# Design review: a minibinder against a bacterial cyclic nucleotide-binding domain-containing protein

The target is a cyclic nucleotide-binding domain-containing protein from bacteria.

Target sequence: MNQKQHSLMQVLQKISIFKGLELGHIQRLLKVGTSQRYGIGETIYSIGEESTDMLVLLQGRLVVTSAAGDVLGEIKPGMPTGEMGVLTNQPRSANIASVENSVVVVIGRDALVSVLASNQALHIIILKNVVEILSERLLAANEQNDALQHQLTQLETDGDDDYTPSVTNDGQADEYDEYPGDEE

Starting binder sequence: SISPAADQSVKSHAEELNKGGTEETAIVAILEIIGKFDDLTVETLVDALEKYADPDIKKIVLGQ

Structure prediction before any mutation:
């Protein structure tokens, strides 16, 4: 493969769910997909609905919100959403809406399952890519949770927290209690 | 080389891609081309992009 061919494939590999796929595999997925456009403020997925499709964001930006309306995260170009519900056959776990003019490829659940069932190598690569994407999201959520817990501690503390770790040293952890989680 | 139908479709999508001029719009147009045809190869897609795309898009996608 020459340099121009490598460059083109590197550009296509920026779409994280396509990482490691050959062009023929990408074609099979796109042939069962449908291009769709969303404007600012349009709802794409609503929490609790059946997961009948997934999407890959190509241009724009989507926001992920909880049932209460709290922002849980963003979907940026190259990222999928809805894949967990399709692959695990579970309802939508969050609301998804467009916050810019966006272009997506929508891939129906039955069509995706059929393509993956017909090609085990493609199936393995797609599942690996999904696991990597979910791992990245889990790490980001853990970092956000840590930040929120720090903010709660600051709000509960009198500002002049005296830093004598006497005992709470316990959290102690100490020799005995270094596990279970009772520490803090 | 690519089929005449694939070549004409790449030409049409290259015209849209030239209007956009960003990496994201170039990727969208390329994916629409890839989704239209069976058995498109990386070689034929590169050849068609070199033939029809503006220099700015070639720089983005082909590393020129």

Every structure and outcome here is a computational prediction, and none has been tested at the bench.

## Binder helix 2 and the loop that follows

The first design makes the change L40→R in the binder loop between helices 2 and 3, where leucine has a backbone hydrogen bond with target Q27. Predicted binding is much weaker, and the starting sequence remains the incumbent, the best design so far. The variant cannot be placed reliably on the target. A backbone bond does not itself require leucine, so the side chain may matter for holding the loop in shape.

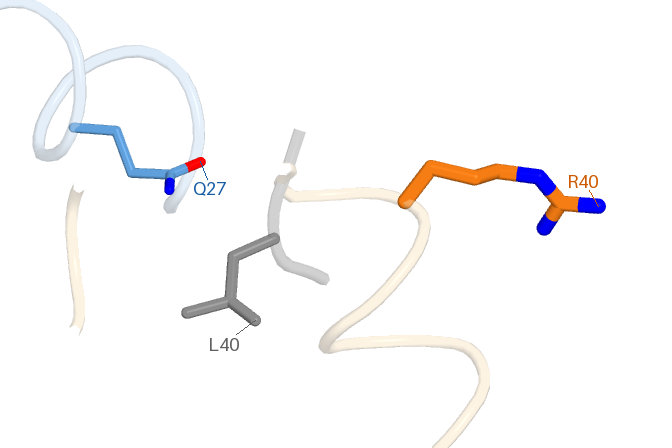
L40→R overlaid on the earlier pose beside target Q27, with the old side chain in gray, the new one in orange and the target in blue. Only one of the repeated predictions is pictured each time, with dashes for its possible hydrogen bonds; the text counts only contacts that most of the models share.

Next comes I30→W on helix 2, replacing an isoleucine that rests against target L8. The result is far weaker predicted binding, and the incumbent stays. No dependable bound arrangement emerges, so there are no new contacts to read. Tryptophan's double ring may simply be too large for this space.

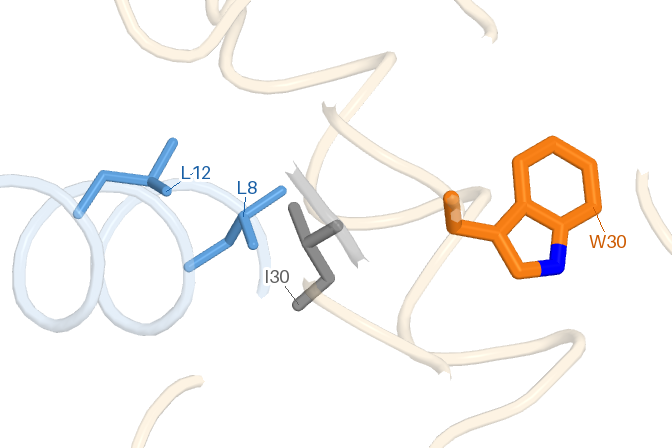
I30→W superimposed on the earlier pose, with target L8 and L12.

## Binder position 42 and the end of helix 2

On helix 3, V42→L lengthens a side chain that touches target Q5, M9 and L23. Predicted binding is stronger, and this design becomes the incumbent. Leucine keeps those partners and also reaches target M1 and L8, while binder I30 and V61 lose touch with L8. The extra carbon probably fills this largely nonpolar patch more completely.

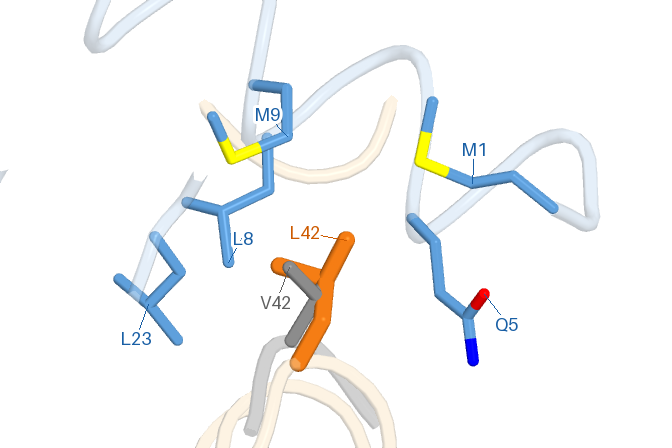
V42→L among target M1, Q5, L8, M9 and L23.

L42→Q then puts a polar amide where leucine meets target M1, Q5, L8, M9 and L23. Binding is predicted to be weaker, so leucine is kept. Glutamine holds on to Q5, M9 and L23 but gives up M1 and L8, although binder V61 regains its L8 contact. An amide is costly to strip of water, and these surroundings likely offer little in return.

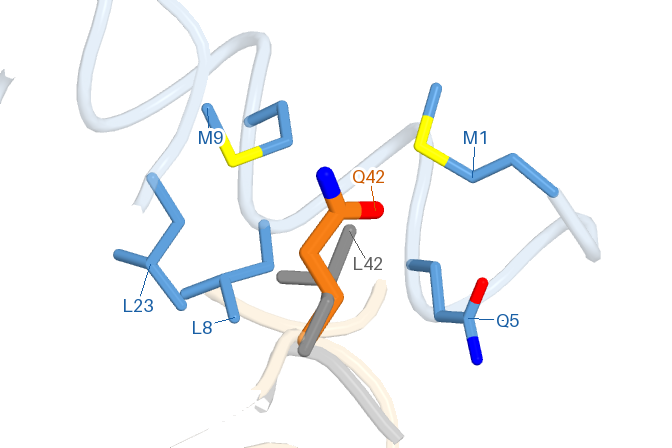
L42→Q with target M1, Q5, L8, M9 and L23.

G35→L adds a side chain late in helix 2, where glycine only grazes target L30 and K31. This design has much weaker predicted binding and is set aside. The leucine does contact L30 and has a backbone hydrogen bond with K31, and binder I30 and F37 gain contacts too. However, binder I27, V28 and L31 lose target V11, L58 and F18, respectively. The pattern suggests that bulk here shifts the helix out of its preferred seat.

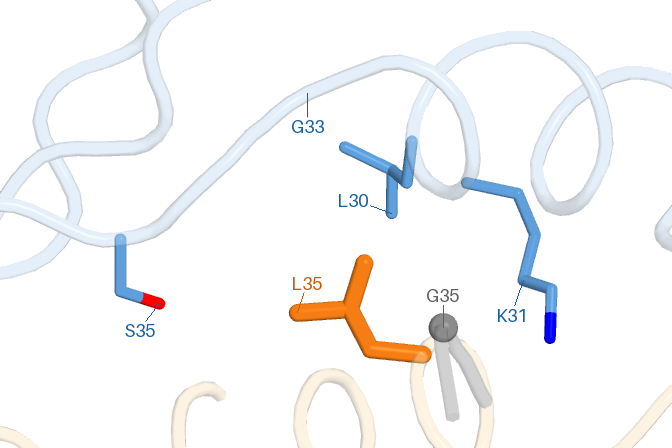
G35→L near target L30, K31, G33 and S35.

Back on helix 3, L42→D replaces the leucine that spans target M1, Q5, L8, M9 and L23. Predicted binding becomes far weaker, and leucine again stays. Aspartate touches only Q5. It is shorter than glutamine and carries a charge that is harder to bury, which plausibly explains the larger loss.

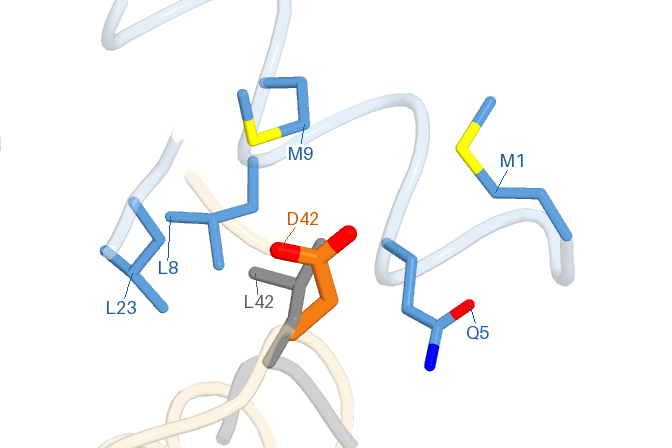
L42→D shown against target M1, Q5, L8, M9 and L23.

I34→F brings an aromatic ring to helix 2, where isoleucine lies against target L12, L23, Q27 and L30 and has a backbone hydrogen bond with Q27. Predicted binding is about the same, so the incumbent holds. Phenylalanine still meets L12, L23 and Q27 but loses L30 and the hydrogen bond. Elsewhere, binder I27 and I30 gain contacts while L31, L42 and L49 shed some. The gains and losses may roughly cancel.

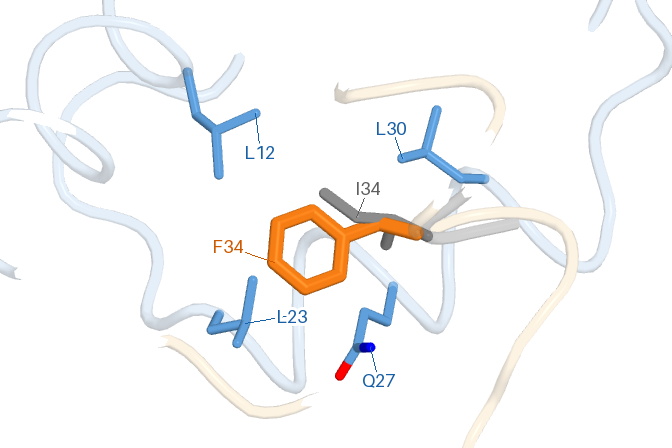
I34→F beside target L12, L23, Q27 and L30.

## The faces of helices 2 and 3, and their connecting loop

L45→I alters the branching of a helix 3 side chain that contacts target L8. The prediction is for stronger binding, and the change joins L42 in the incumbent. Isoleucine touches target L23 as well as L8. Its neighbors adjust: binder I30 picks up target L8 and L12, and binder L31 also meets L12, while binder I34 loses L12 and binder L49 loses L8. Since the two side chains are isomers, a better fit of shape is the likely cause.

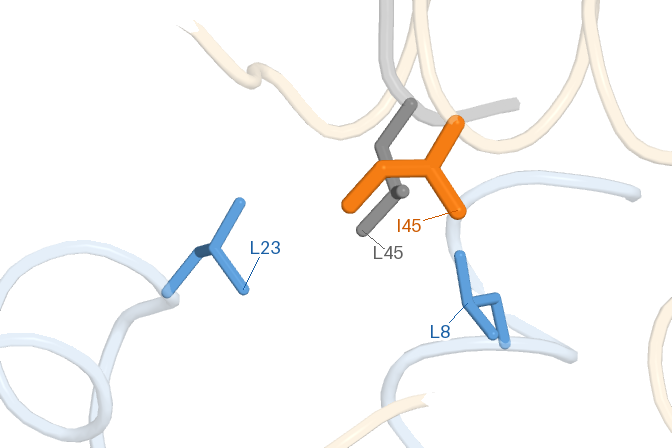
L45→I with target L8 and L23.

On helix 2, I27→Y exchanges an isoleucine that sits against target V11 and I15. Predicted binding is weaker, and the change is dropped. Tyrosine keeps V11 but trades I15 for target K14. Binder L31 also loses target F18, while binder I34 recovers target L12. The rigid ring may be unable to settle against I15.

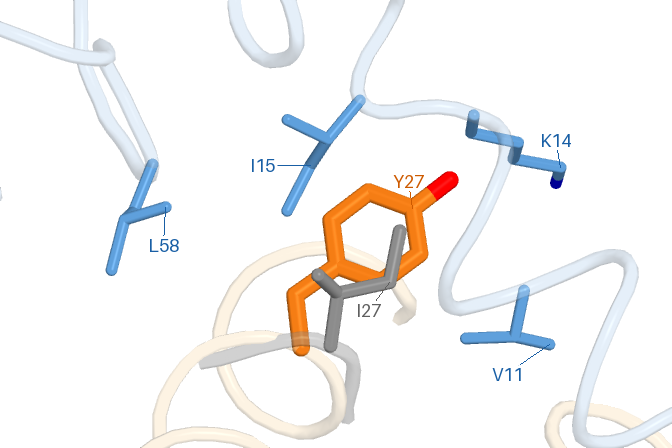
I27→Y near target V11, K14, I15 and L58.

T41→W changes a loop threonine that makes only glancing contact with target L23. Much weaker predicted binding follows, leaving the incumbent in place. The variant's position on the target is too uncertain for contacts to explain the loss. Threonine often stabilizes the start of a helix, and it may do so for helix 3.

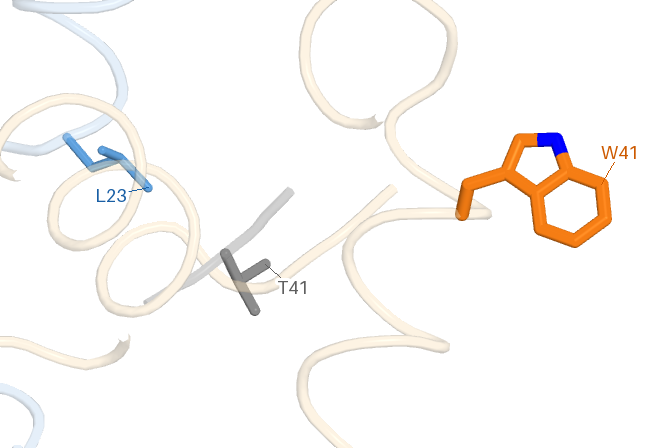
T41→W mapped onto the earlier pose, next to target L23.

I27→R puts a long, charged side chain in place of the isoleucine that touches target V11 and I15. Predicted binding comes out stronger, and R27 is carried forward with L42 and I45. Arginine keeps both contacts and adds a hydrogen bond to the backbone of V11, while binder V61 regains target L8. Its flexible stem probably stands in for isoleucine as its tip supplies the new bond. Binder L31 loses target F18 here too, so that loss alone is unlikely to explain the tyrosine result.

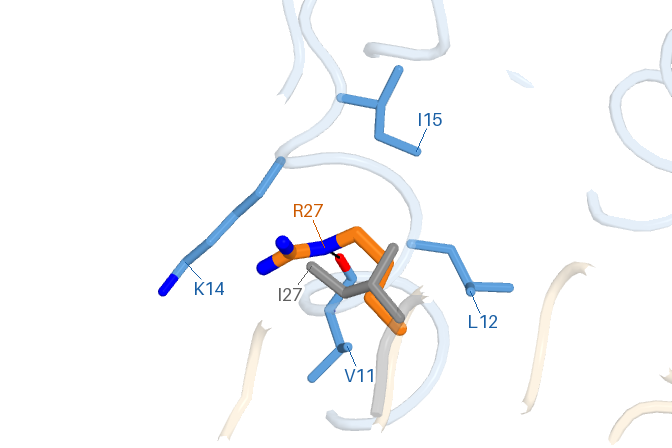
I27→R with target V11, L12, K14 and I15.

## Helices 3 and 4 around target K4

In helix 4, L62→N substitutes a small amide for a leucine that leans on target K4. Binding is predicted to be much weaker, and L62 is retained. Asparagine still touches K4, but binder G63 loses its backbone hydrogen bond with target S7, and binder Q64 parts from K4. Leucine therefore seems to help position the binder's tail.

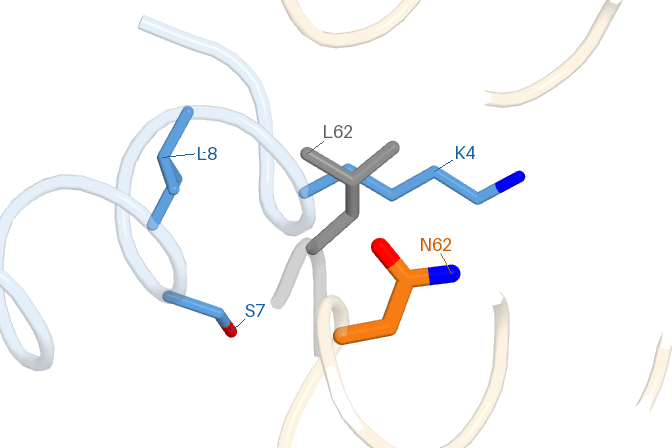
L62→N alongside target K4, S7 and L8.

V46→I adds a carbon to a helix 3 residue in contact with target K4 and Q5. Predicted binding is essentially unchanged, and valine stays. Isoleucine keeps both partners and reaches target L8, but binder V61 loses that same residue. Binder R27 gains target K14, and binder I34 swaps its hydrogen bond with target Q27 for a packing contact. The interface appears to redistribute its contacts without net benefit.

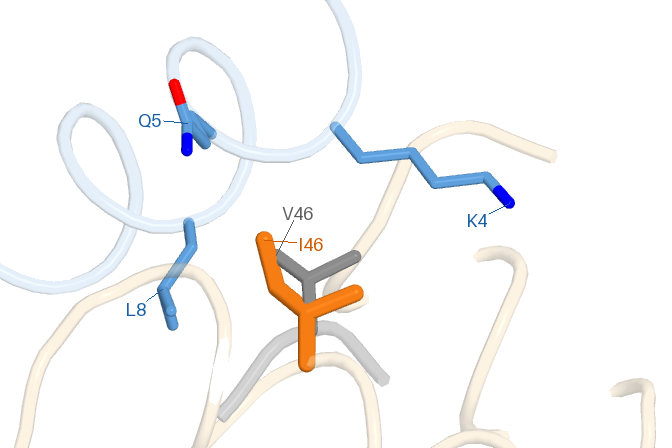
V46→I with target K4, Q5 and L8.

V46→R places a positive charge at the same site, where valine meets target K4 and Q5. This gives far weaker predicted binding and is not adopted. Arginine leaves both partners and only brushes target L8. Binder E24, L42 and E50 lose their packing against target Q59, M1 and K4, respectively, although binder I34 gains contacts. Excess length and repulsion from K4 could each contribute.

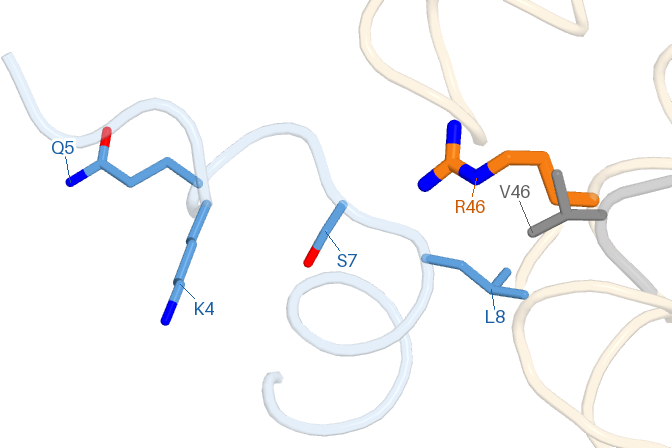
V46→R near target K4, Q5, S7 and L8.

E50→D shortens the helix 3 glutamate that lies along target K4 and forms a salt bridge with it. There is little difference in predicted binding, so the incumbent keeps glutamate. Aspartate preserves the salt bridge without the packing. Binder V61 loses target L8, and binder I34 touches target Q27 but no longer hydrogen-bonds to it. The charge pair may matter more here than side-chain length.

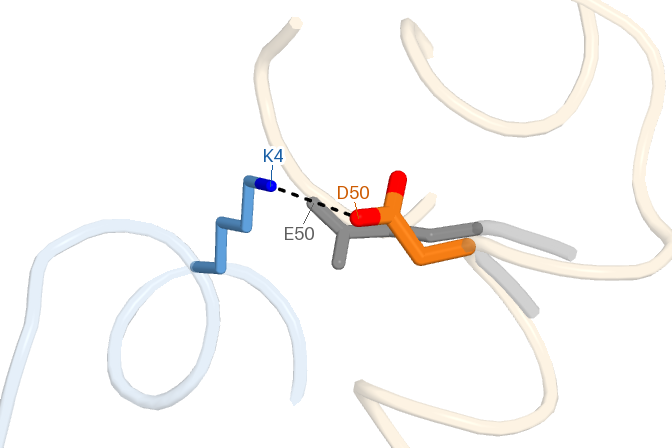
E50→D beside target K4.

## The whole interface

The best design overall combines V42→L, L45→I and I27→R. Its predicted binding is much stronger than that of the starting design, and its interface is modelled with confidence.

Final binder sequence: SISPAADQSVKSHAEELNKGGTEETARVAILEIIGKFDDLTLETIVDALEKYADPDIKKIVLGQ

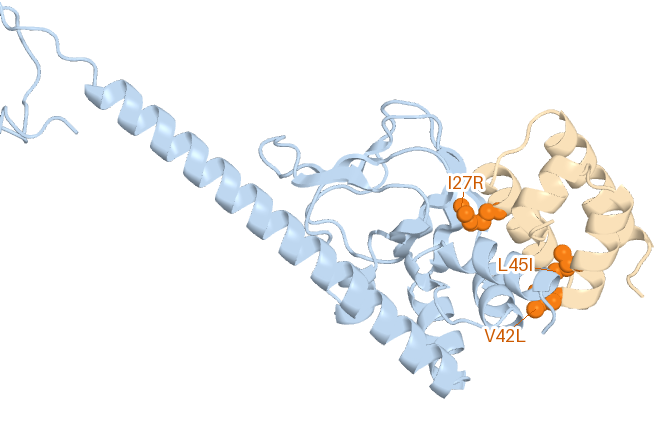
The final complex, with the target in pale blue, the binder in pale orange and the side chains from I27→R, V42→L and L45→I as orange spheres.

The predictions favor a binder that covers the target's nonpolar surface, notably L8, M9, L12, I15, L23, L30 and L58, with aliphatic side chains. Binder V28, I30, L31, I34, L42 and I45 carry this part of the interface. Leucine is the best of the residues tried at 42, isoleucine is preferred to leucine at 45, and position 34 accepts phenylalanine without gain. At 27, the favored residue is arginine, which offers both nonpolar contact and a hydrogen bond to the target backbone.

Around this core, binder E23, D38 and E50 form modelled salt bridges with target K14, K31 and K4, respectively. Only position 50 is varied among these, and either acid serves. Backbone hydrogen bonds tie the binder to target Q27, S7 and L8. Near target K4, the predictions favor valine or isoleucine at binder position 46 and leucine at 62.

On the binder, they argue against polar or acidic residues at 42, tyrosine at 27, tryptophan at 30, a bulky replacement for G35, arginine at 46 and asparagine at 62. They also favor keeping loop residues L40 and T41, which touch the target very little but may hold the binding helices in place.